Mutating a minibinder against a Phyllobacteriaceae restriction endonuclease

The starting design is a 70-residue minibinder that rests its first and third helices against a helix near the N-terminus of the target, a restriction endonuclease from Phyllobacteriaceae. All structures and mutation effects here come from computer predictions of the interface, with nothing measured.

Target sequence: MCIQTLRRAAALKQNFCCWYCDFQMWERNCEEFARKHNISVGEAKRFQCTAEHLIARRDGGTDIASNIVAACLFCNRTRHRMPSALTHKRYRHRVSRAIRKKKWHPSSIHAALGGVCR

Starting binder: QYSAKELLDIIFVLIDMLLGSNVGIEFDENANKIGSGPKSKKELKKEVKKFKNDKKKLKKIIKSLLKILK

Structure prediction before any mutation:
């Protein structure tokens, strides 16, 4: 099963809300997303829907439905930039705490998109 | 947006996500969810293939499966 199909199924199951930050994601039209949420195109790029490996490929993770969730570009990239990435559960908790404090994304994004997915 | 083939592939992934012990669903000719009876994931995939060229019915099936998966 191709990775795009797994991402699409995950995103649909998640109502296109990011697995980690719970913000709305877009699949095809960044400019439309930016207009809809009254943010810049640069800000909207953070919310591109991506396939997230819960267990990274470098750690033996494979392309199966149980290992793929949909995550926004910012959350996906931020997790995997670290020399030793946090486990997906610990990372999700860290992101959730930062979201509650409105410190995960720039304050303009929290003001514009906060609470859309809940 | 998605082709009929892409929709069918998504349906197969959603079916695989169902609890494996009992899927308990069928789809009638109009892709309405009906009945409850033991049905394997393979049998369910075979049934939904009959809609492979009908995007409206495939979308209807996706909505039903998403409701189950929540």
């Amino acid at each position: 099963m191709c990775i795009q199909t797994l991402r699409r199924a995950a995103a649909l199951k998640q109502n296109f809300c990011c697995w980690y930050c719970d913000f709305q994601m877009w699949e095809r039209n960044c400019e439309e997303f930016a207009r809809k949420h009254n943010i810049s195109v640069g800000e909207a790029k953070r919310f591109q829907c991506t396939a997230e490996h819960l267990i990274a490929r470098r750690d033996g993770g494979t392309d199966i439905a149980s290992n793929i969730v949909a995550a926004c570009l910012f959350c996906n990239r931020t997790r995997h930039r670290m020399p030793s990435a946090l486990t997906h559960k610990r990372y999700r908790h860290r992101v959730s705490r930062a979201i509650r404090k409105k410190k995960w994304h720039p304050s303009s994004i929290h003001a514009a998109l906060g609470g859309v997915c809940r | 947006q998605y082709s009929a083939k892409e929709l069918l592939d998504i349906i197969f992934v959603l079916i695989d996500m169902l609890l494996g012990s009992n899927v308990g669903i069928e789809f009638d000719e109009n892709a309405n969810k009906i009945g409850s009876g033991p049905k394997s994931k393979k049998e369910l995939k075979k049934e939904v293939k009959k809609f492979k060229n009908d995007k409206k019915k495939l979308k209807k099936i996706i909505k039903s499966l998403l409701k189950i998966l929540k």

On binder helix 1, Ile10, Val13 and Leu14 surround target Ala9, Met17 reaches target Ala65, and Glu6 forms a salt bridge with target Arg8. Binder Tyr2 sits by target Arg8 and Glu27, while Leu66 on helix 3 covers target Leu12 and Lys13. Each round mutates the parent, meaning the best design so far, and is compared with it. Mutations carry forward only if the variant ranks higher.

Round 1 pairs L14W with L66M. Leu14 touches target Ala9, and Leu66 lies against target Leu12 and Lys13. The variant ranks level with the parent. Trp14 hydrogen-bonds to the Ala9 backbone and spreads over Ala9, Leu12 and Lys13, while Met66 keeps only Leu12. A gain at one position may offset a loss at the other.

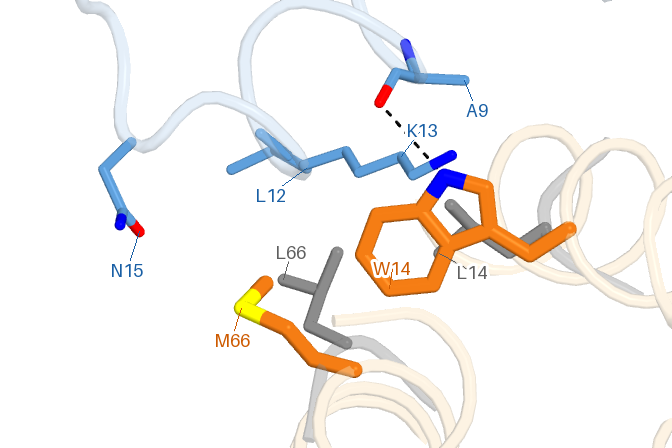
L14W and L66M near target Ala9, Leu12, Lys13 and Asn15, with old side chains gray, new ones orange and target residues blue. Dashes in these pictures mark polar contacts in a single prediction; the text follows the consensus of the predictions, so the two can differ.

Round 2 makes L66Y and L69A on helix 3, where Leu66 covers target Leu12 and Lys13, and Leu69 grazes Lys13. This ranks far lower, with no dependable placement of the binder. Tyrosine may be too bulky, or alanine may remove useful support, but the pair cannot be separated.

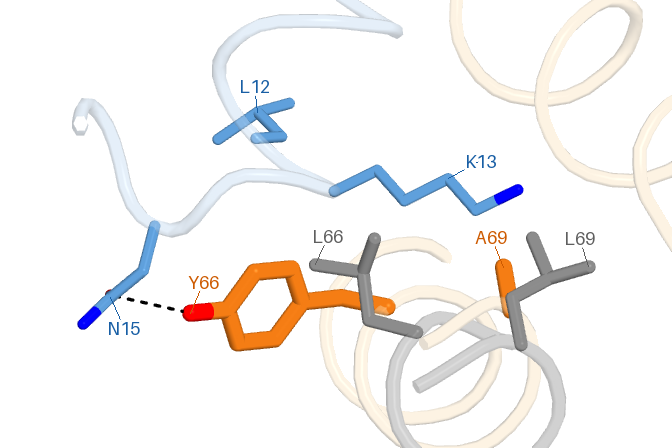
L66Y and L69A with target Leu12, Lys13 and Asn15.

Round 3 tries I10M and L14M on helix 1. Ile10 nestles against target Arg8, Ala9 and Leu12, and Leu14 meets Ala9. The ranking falls steeply and the docking becomes uncertain. Position 14 accepted tryptophan earlier, so losing isoleucine's compact, branched shape is the more tempting explanation, though neither mutation is tested alone.

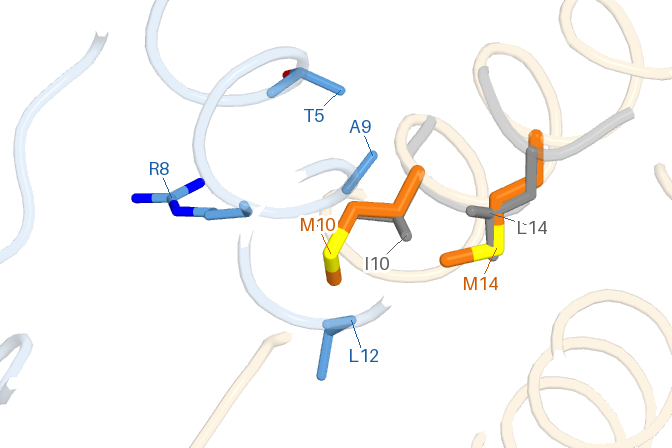
I10M and L14M with target Thr5, Arg8, Ala9 and Leu12.

Round 4 is D28E, at a binder strand residue with no consistent target contact. It ranks lower. Glu28 stays off the target too, but the binder shifts: Leu66 leaves target Leu12 and Lys13, and Lys13 instead meets binder Leu58 and Ile61 and forms a salt bridge with binder Asp54. The replacements apparently do not make up for Leu66, and why one extra methylene causes the shift is unclear.

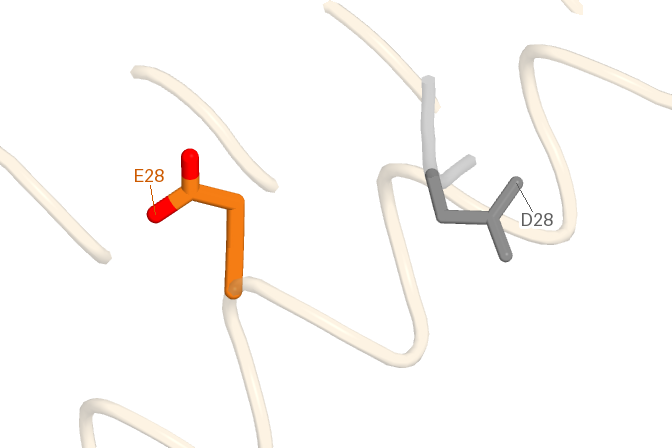
D28E, with the old binder laid onto the new pose and no target residue close enough to draw.

Round 5 introduces Y2R. Tyr2, in the binder's N-terminal loop, leans on target Arg8 and Glu27 and hydrogen-bonds to the latter. The variant ranks much lower, and no reliable pose emerges. Arginine could in principle pair with Glu27, but it gives up the aromatic ring and puts positive charge beside Arg8, and either could hurt.

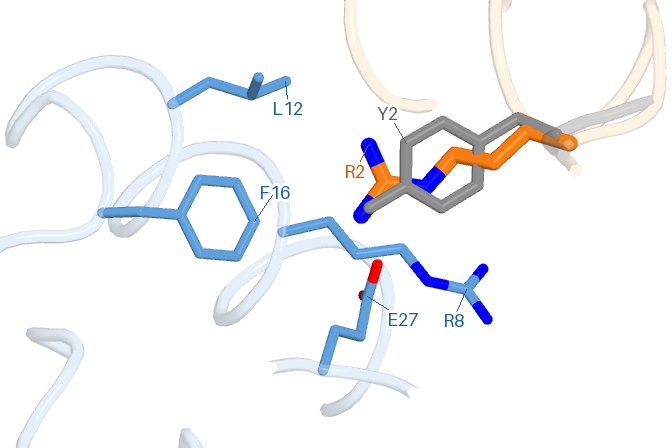
Y2R laid onto the parent's pose, with target Arg8, Leu12, Phe16 and Glu27.

In round 6, F12D replaces a helix 1 residue that just brushes target Met1. The ranking is essentially unchanged. Asp12 brushes Met1 as well, and tolerance of such different chemistry suggests this position contributes little to the interface.

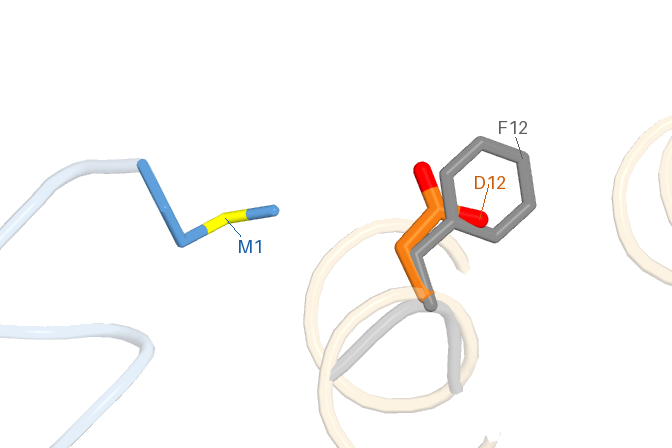
F12D beside target Met1.

Round 7 tests L66K alone, replacing the leucine that lies on target Leu12 and Lys13. It ranks far below the parent, and the binder has no trustworthy placement. A positive charge probably suits neither greasy Leu12 nor positively charged Lys13. Together with the methionine and tyrosine variants, this suggests a preference for a medium-sized nonpolar side chain.

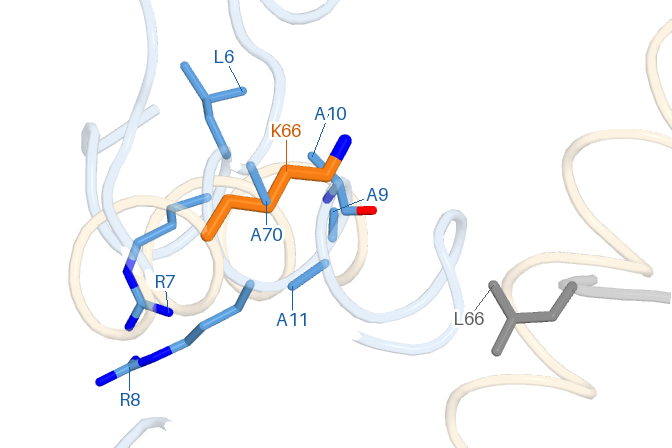
L66K laid onto the parent's pose, with target residues Leu6 through Ala11 and Ala70.

Round 8 makes K70R at the binder's C-terminus, where the lysine has no lasting hold on the target. The variant ranks higher and becomes the parent. Arg70 hydrogen-bonds to the backbone of target Leu12 and rests against target Asn15. Binder Met17 also gains target Ala9, and binder Leu69 settles onto target Lys13. The charge is unchanged, so the likely benefit is arginine's broad guanidinium group, which offers more ways to donate hydrogen bonds and may anchor the end of helix 3.

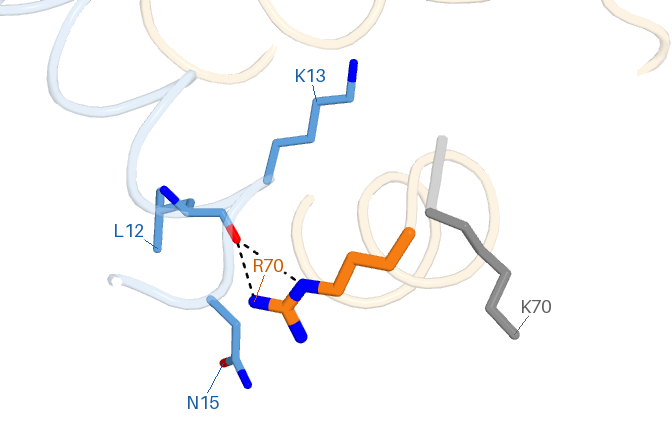
K70R with target Leu12, Lys13 and Asn15.

Round 9 is Y2K, replacing the tyrosine that contacts target Arg8 and hydrogen-bonds to Glu27. A much lower ranking follows, with the pose left uncertain. Lysine fares like arginine, which supports the idea that a flexible cation cannot substitute for the ring and its hydroxyl beside Arg8.

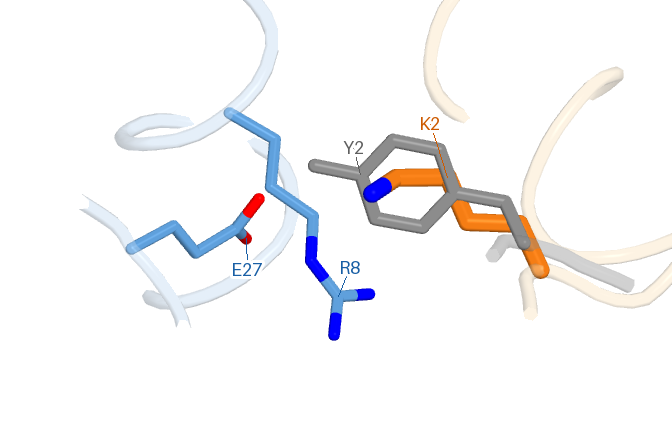
Y2K laid onto the parent's pose, with target Arg8 and Glu27.

Round 10 combines F12S on helix 1 with I25V on the strand. Neither old residue consistently touches the target in this parent. The two designs rank about equally. Ser12 skims target Met1 and Val25 stays clear, so shrinking these side chains seems to remove nothing the interface needs.

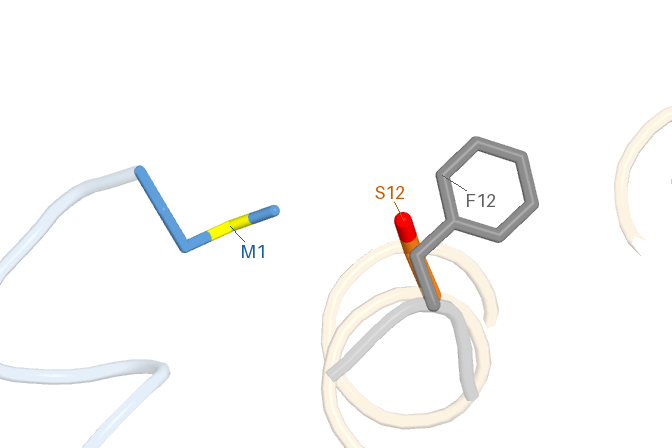
F12S beside target Met1.

Round 11, D9E, lengthens a helix 1 side chain that only grazes target Thr5. It ranks much like the parent. Glu9 grazes Thr5 too, and binder Arg70 stops packing against target Asn15 at no evident cost. The extra reach appears to find no new partner.

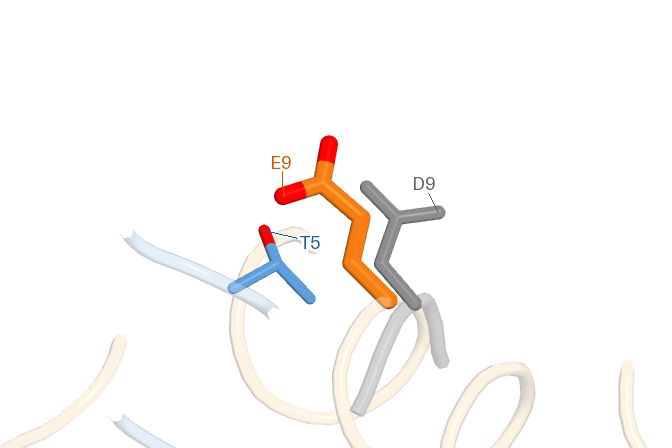
D9E beside target Thr5.

Round 12 applies E6Y to the helix 1 glutamate that pairs with target Arg8. The variant ranks far lower and cannot be placed with confidence. Tyrosine can stack on arginine but cannot form a salt bridge, so the lost negative charge is the likely cause, perhaps compounded by the ring's bulk.

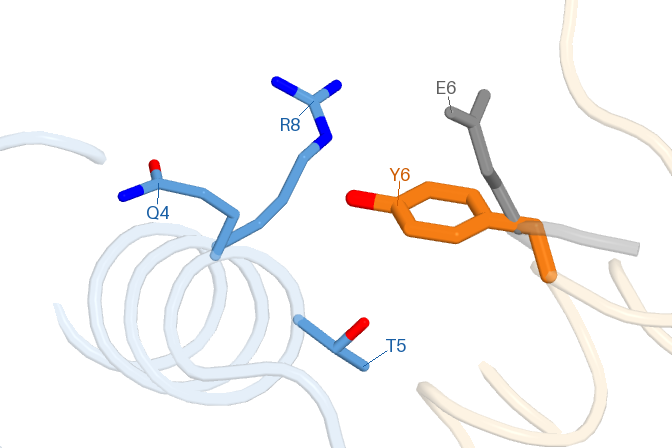
E6Y with target Gln4, Thr5 and Arg8.

Round 13 puts G20D in the loop after helix 1, where the glycine makes no regular target contact. The ranking drops sharply. Asp20 makes none either, yet binder Leu14 and Met17 lose target Ala9, and binder Leu69 loses target Lys13. Glycine permits backbone angles that other residues resist, so this loop may need it to position the helix.

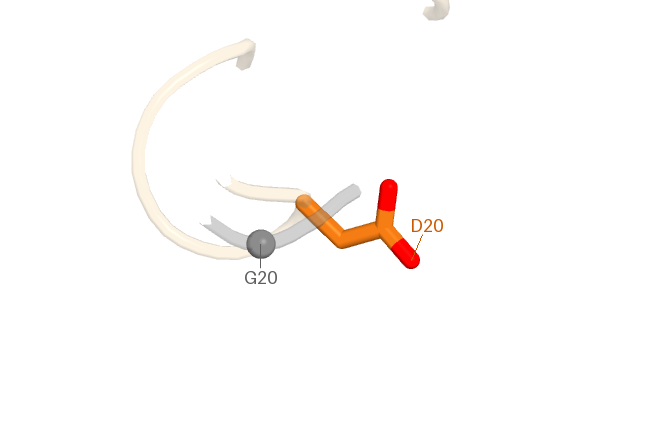
G20D, with no target residue close enough to draw.

Round 14 brings A4N on helix 1 and G37K in a loop, both at positions without stable target contacts. This variant ranks higher, so both mutations join K70R in the parent. Neither Asn4 nor Lys37 engages the target. The contacts do not explain the gain, and it cannot be assigned to either mutation.

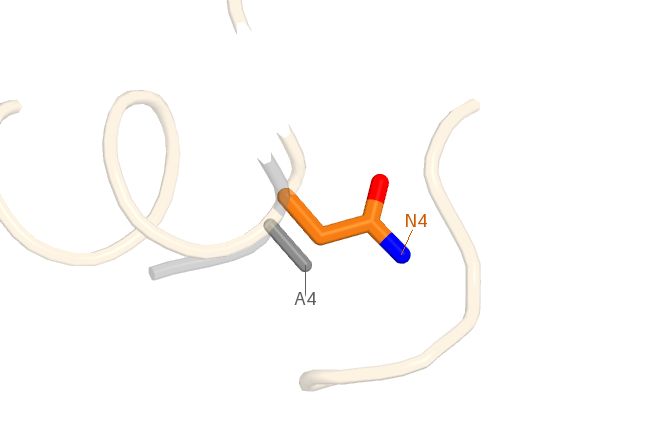
A4N, with no target residue close enough to draw.

Round 15 makes L18A just past helix 1, where the leucine has no persistent target contact. It ranks below the parent. Ala18 has none either, so the contacts offer no explanation, though leucine might support the binder's own packing.

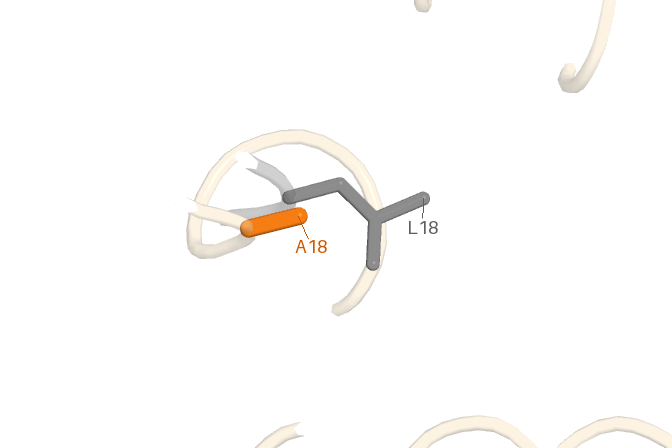
L18A, with no target residue close enough to draw.

Round 16 tries N22K at a loop residue that does not regularly meet the target. The ranking holds steady. Lys22 also stays off the interface, which probably explains why the added charge is tolerated.

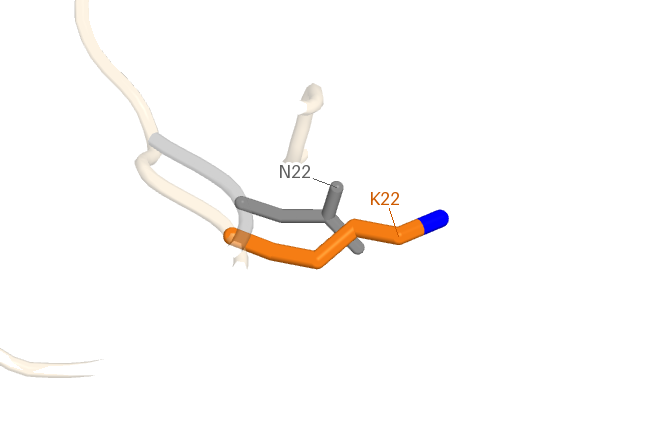
N22K, with no target residue close enough to draw.

Round 17 changes another loop asparagine without a consistent target contact, through N30I. The result ranks far lower. Ile30 finds no steady partner on the target, and binder Leu14 loses target Ala9. Asparagine often suits tight turns that branched isoleucine fits poorly, so a disturbed loop is a plausible but unconfirmed cause.

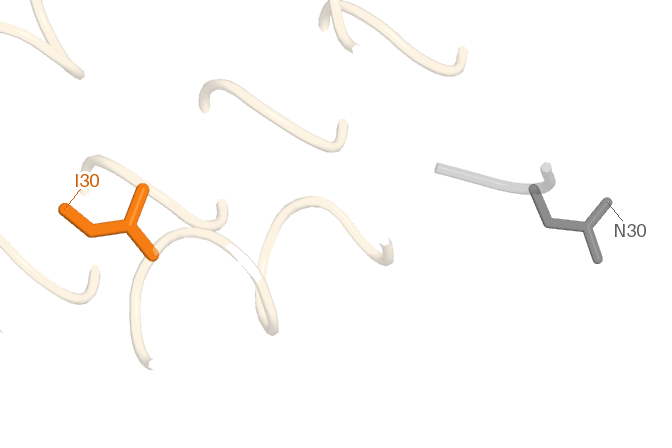
N30I, with the old binder laid onto the new pose and no target residue close enough to draw.

The best design overall comes from round 14 and carries A4N, G37K and K70R. It ranks far higher than the start, and its interface is predicted with confidence, with Arg70 hydrogen-bonding to both target Asn15 and the Leu12 backbone.

Final binder: QYSNKELLDIIFVLIDMLLGSNVGIEFDENANKIGSKPKSKKELKKEVKKFKNDKKKLKKIIKSLLKILR

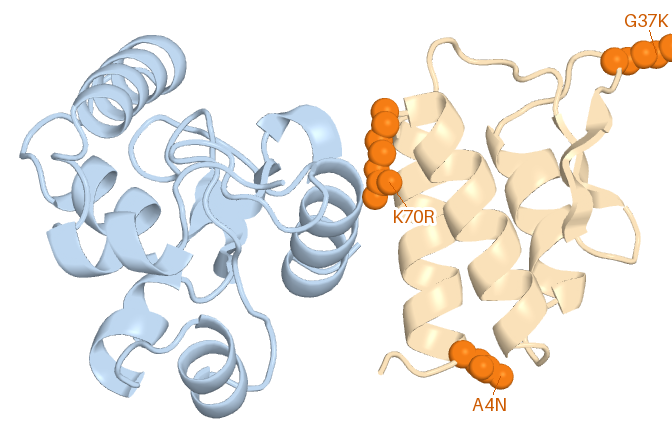
The final complex, with the target pale blue, the binder pale orange and side chains that differ from the start as orange spheres.

For this target, the predictions favor nonpolar coverage of the helix bearing Ala9 and Leu12, with polar anchors at both ends. Binder Ile10, Val13, Leu14 and Met17 supply the central packing, and Leu66 and Leu69 extend it to target Lys13. At one end, the preferred binder residues are tyrosine at position 2 for target Arg8 and Glu27, and glutamate at 6 for Arg8. At the other, arginine at 70 is favored for target Asn15 and the Leu12 backbone.

The predictions argue against positive charge at binder positions 2 and 66, tyrosine at 6, and the pairs I10M with L14M and L66Y with L69A. They allow latitude at 9, 12, 22 and 25, but favor keeping Leu18, Gly20, Asp28 and Asn30, which appear to matter even without steady contact with the target.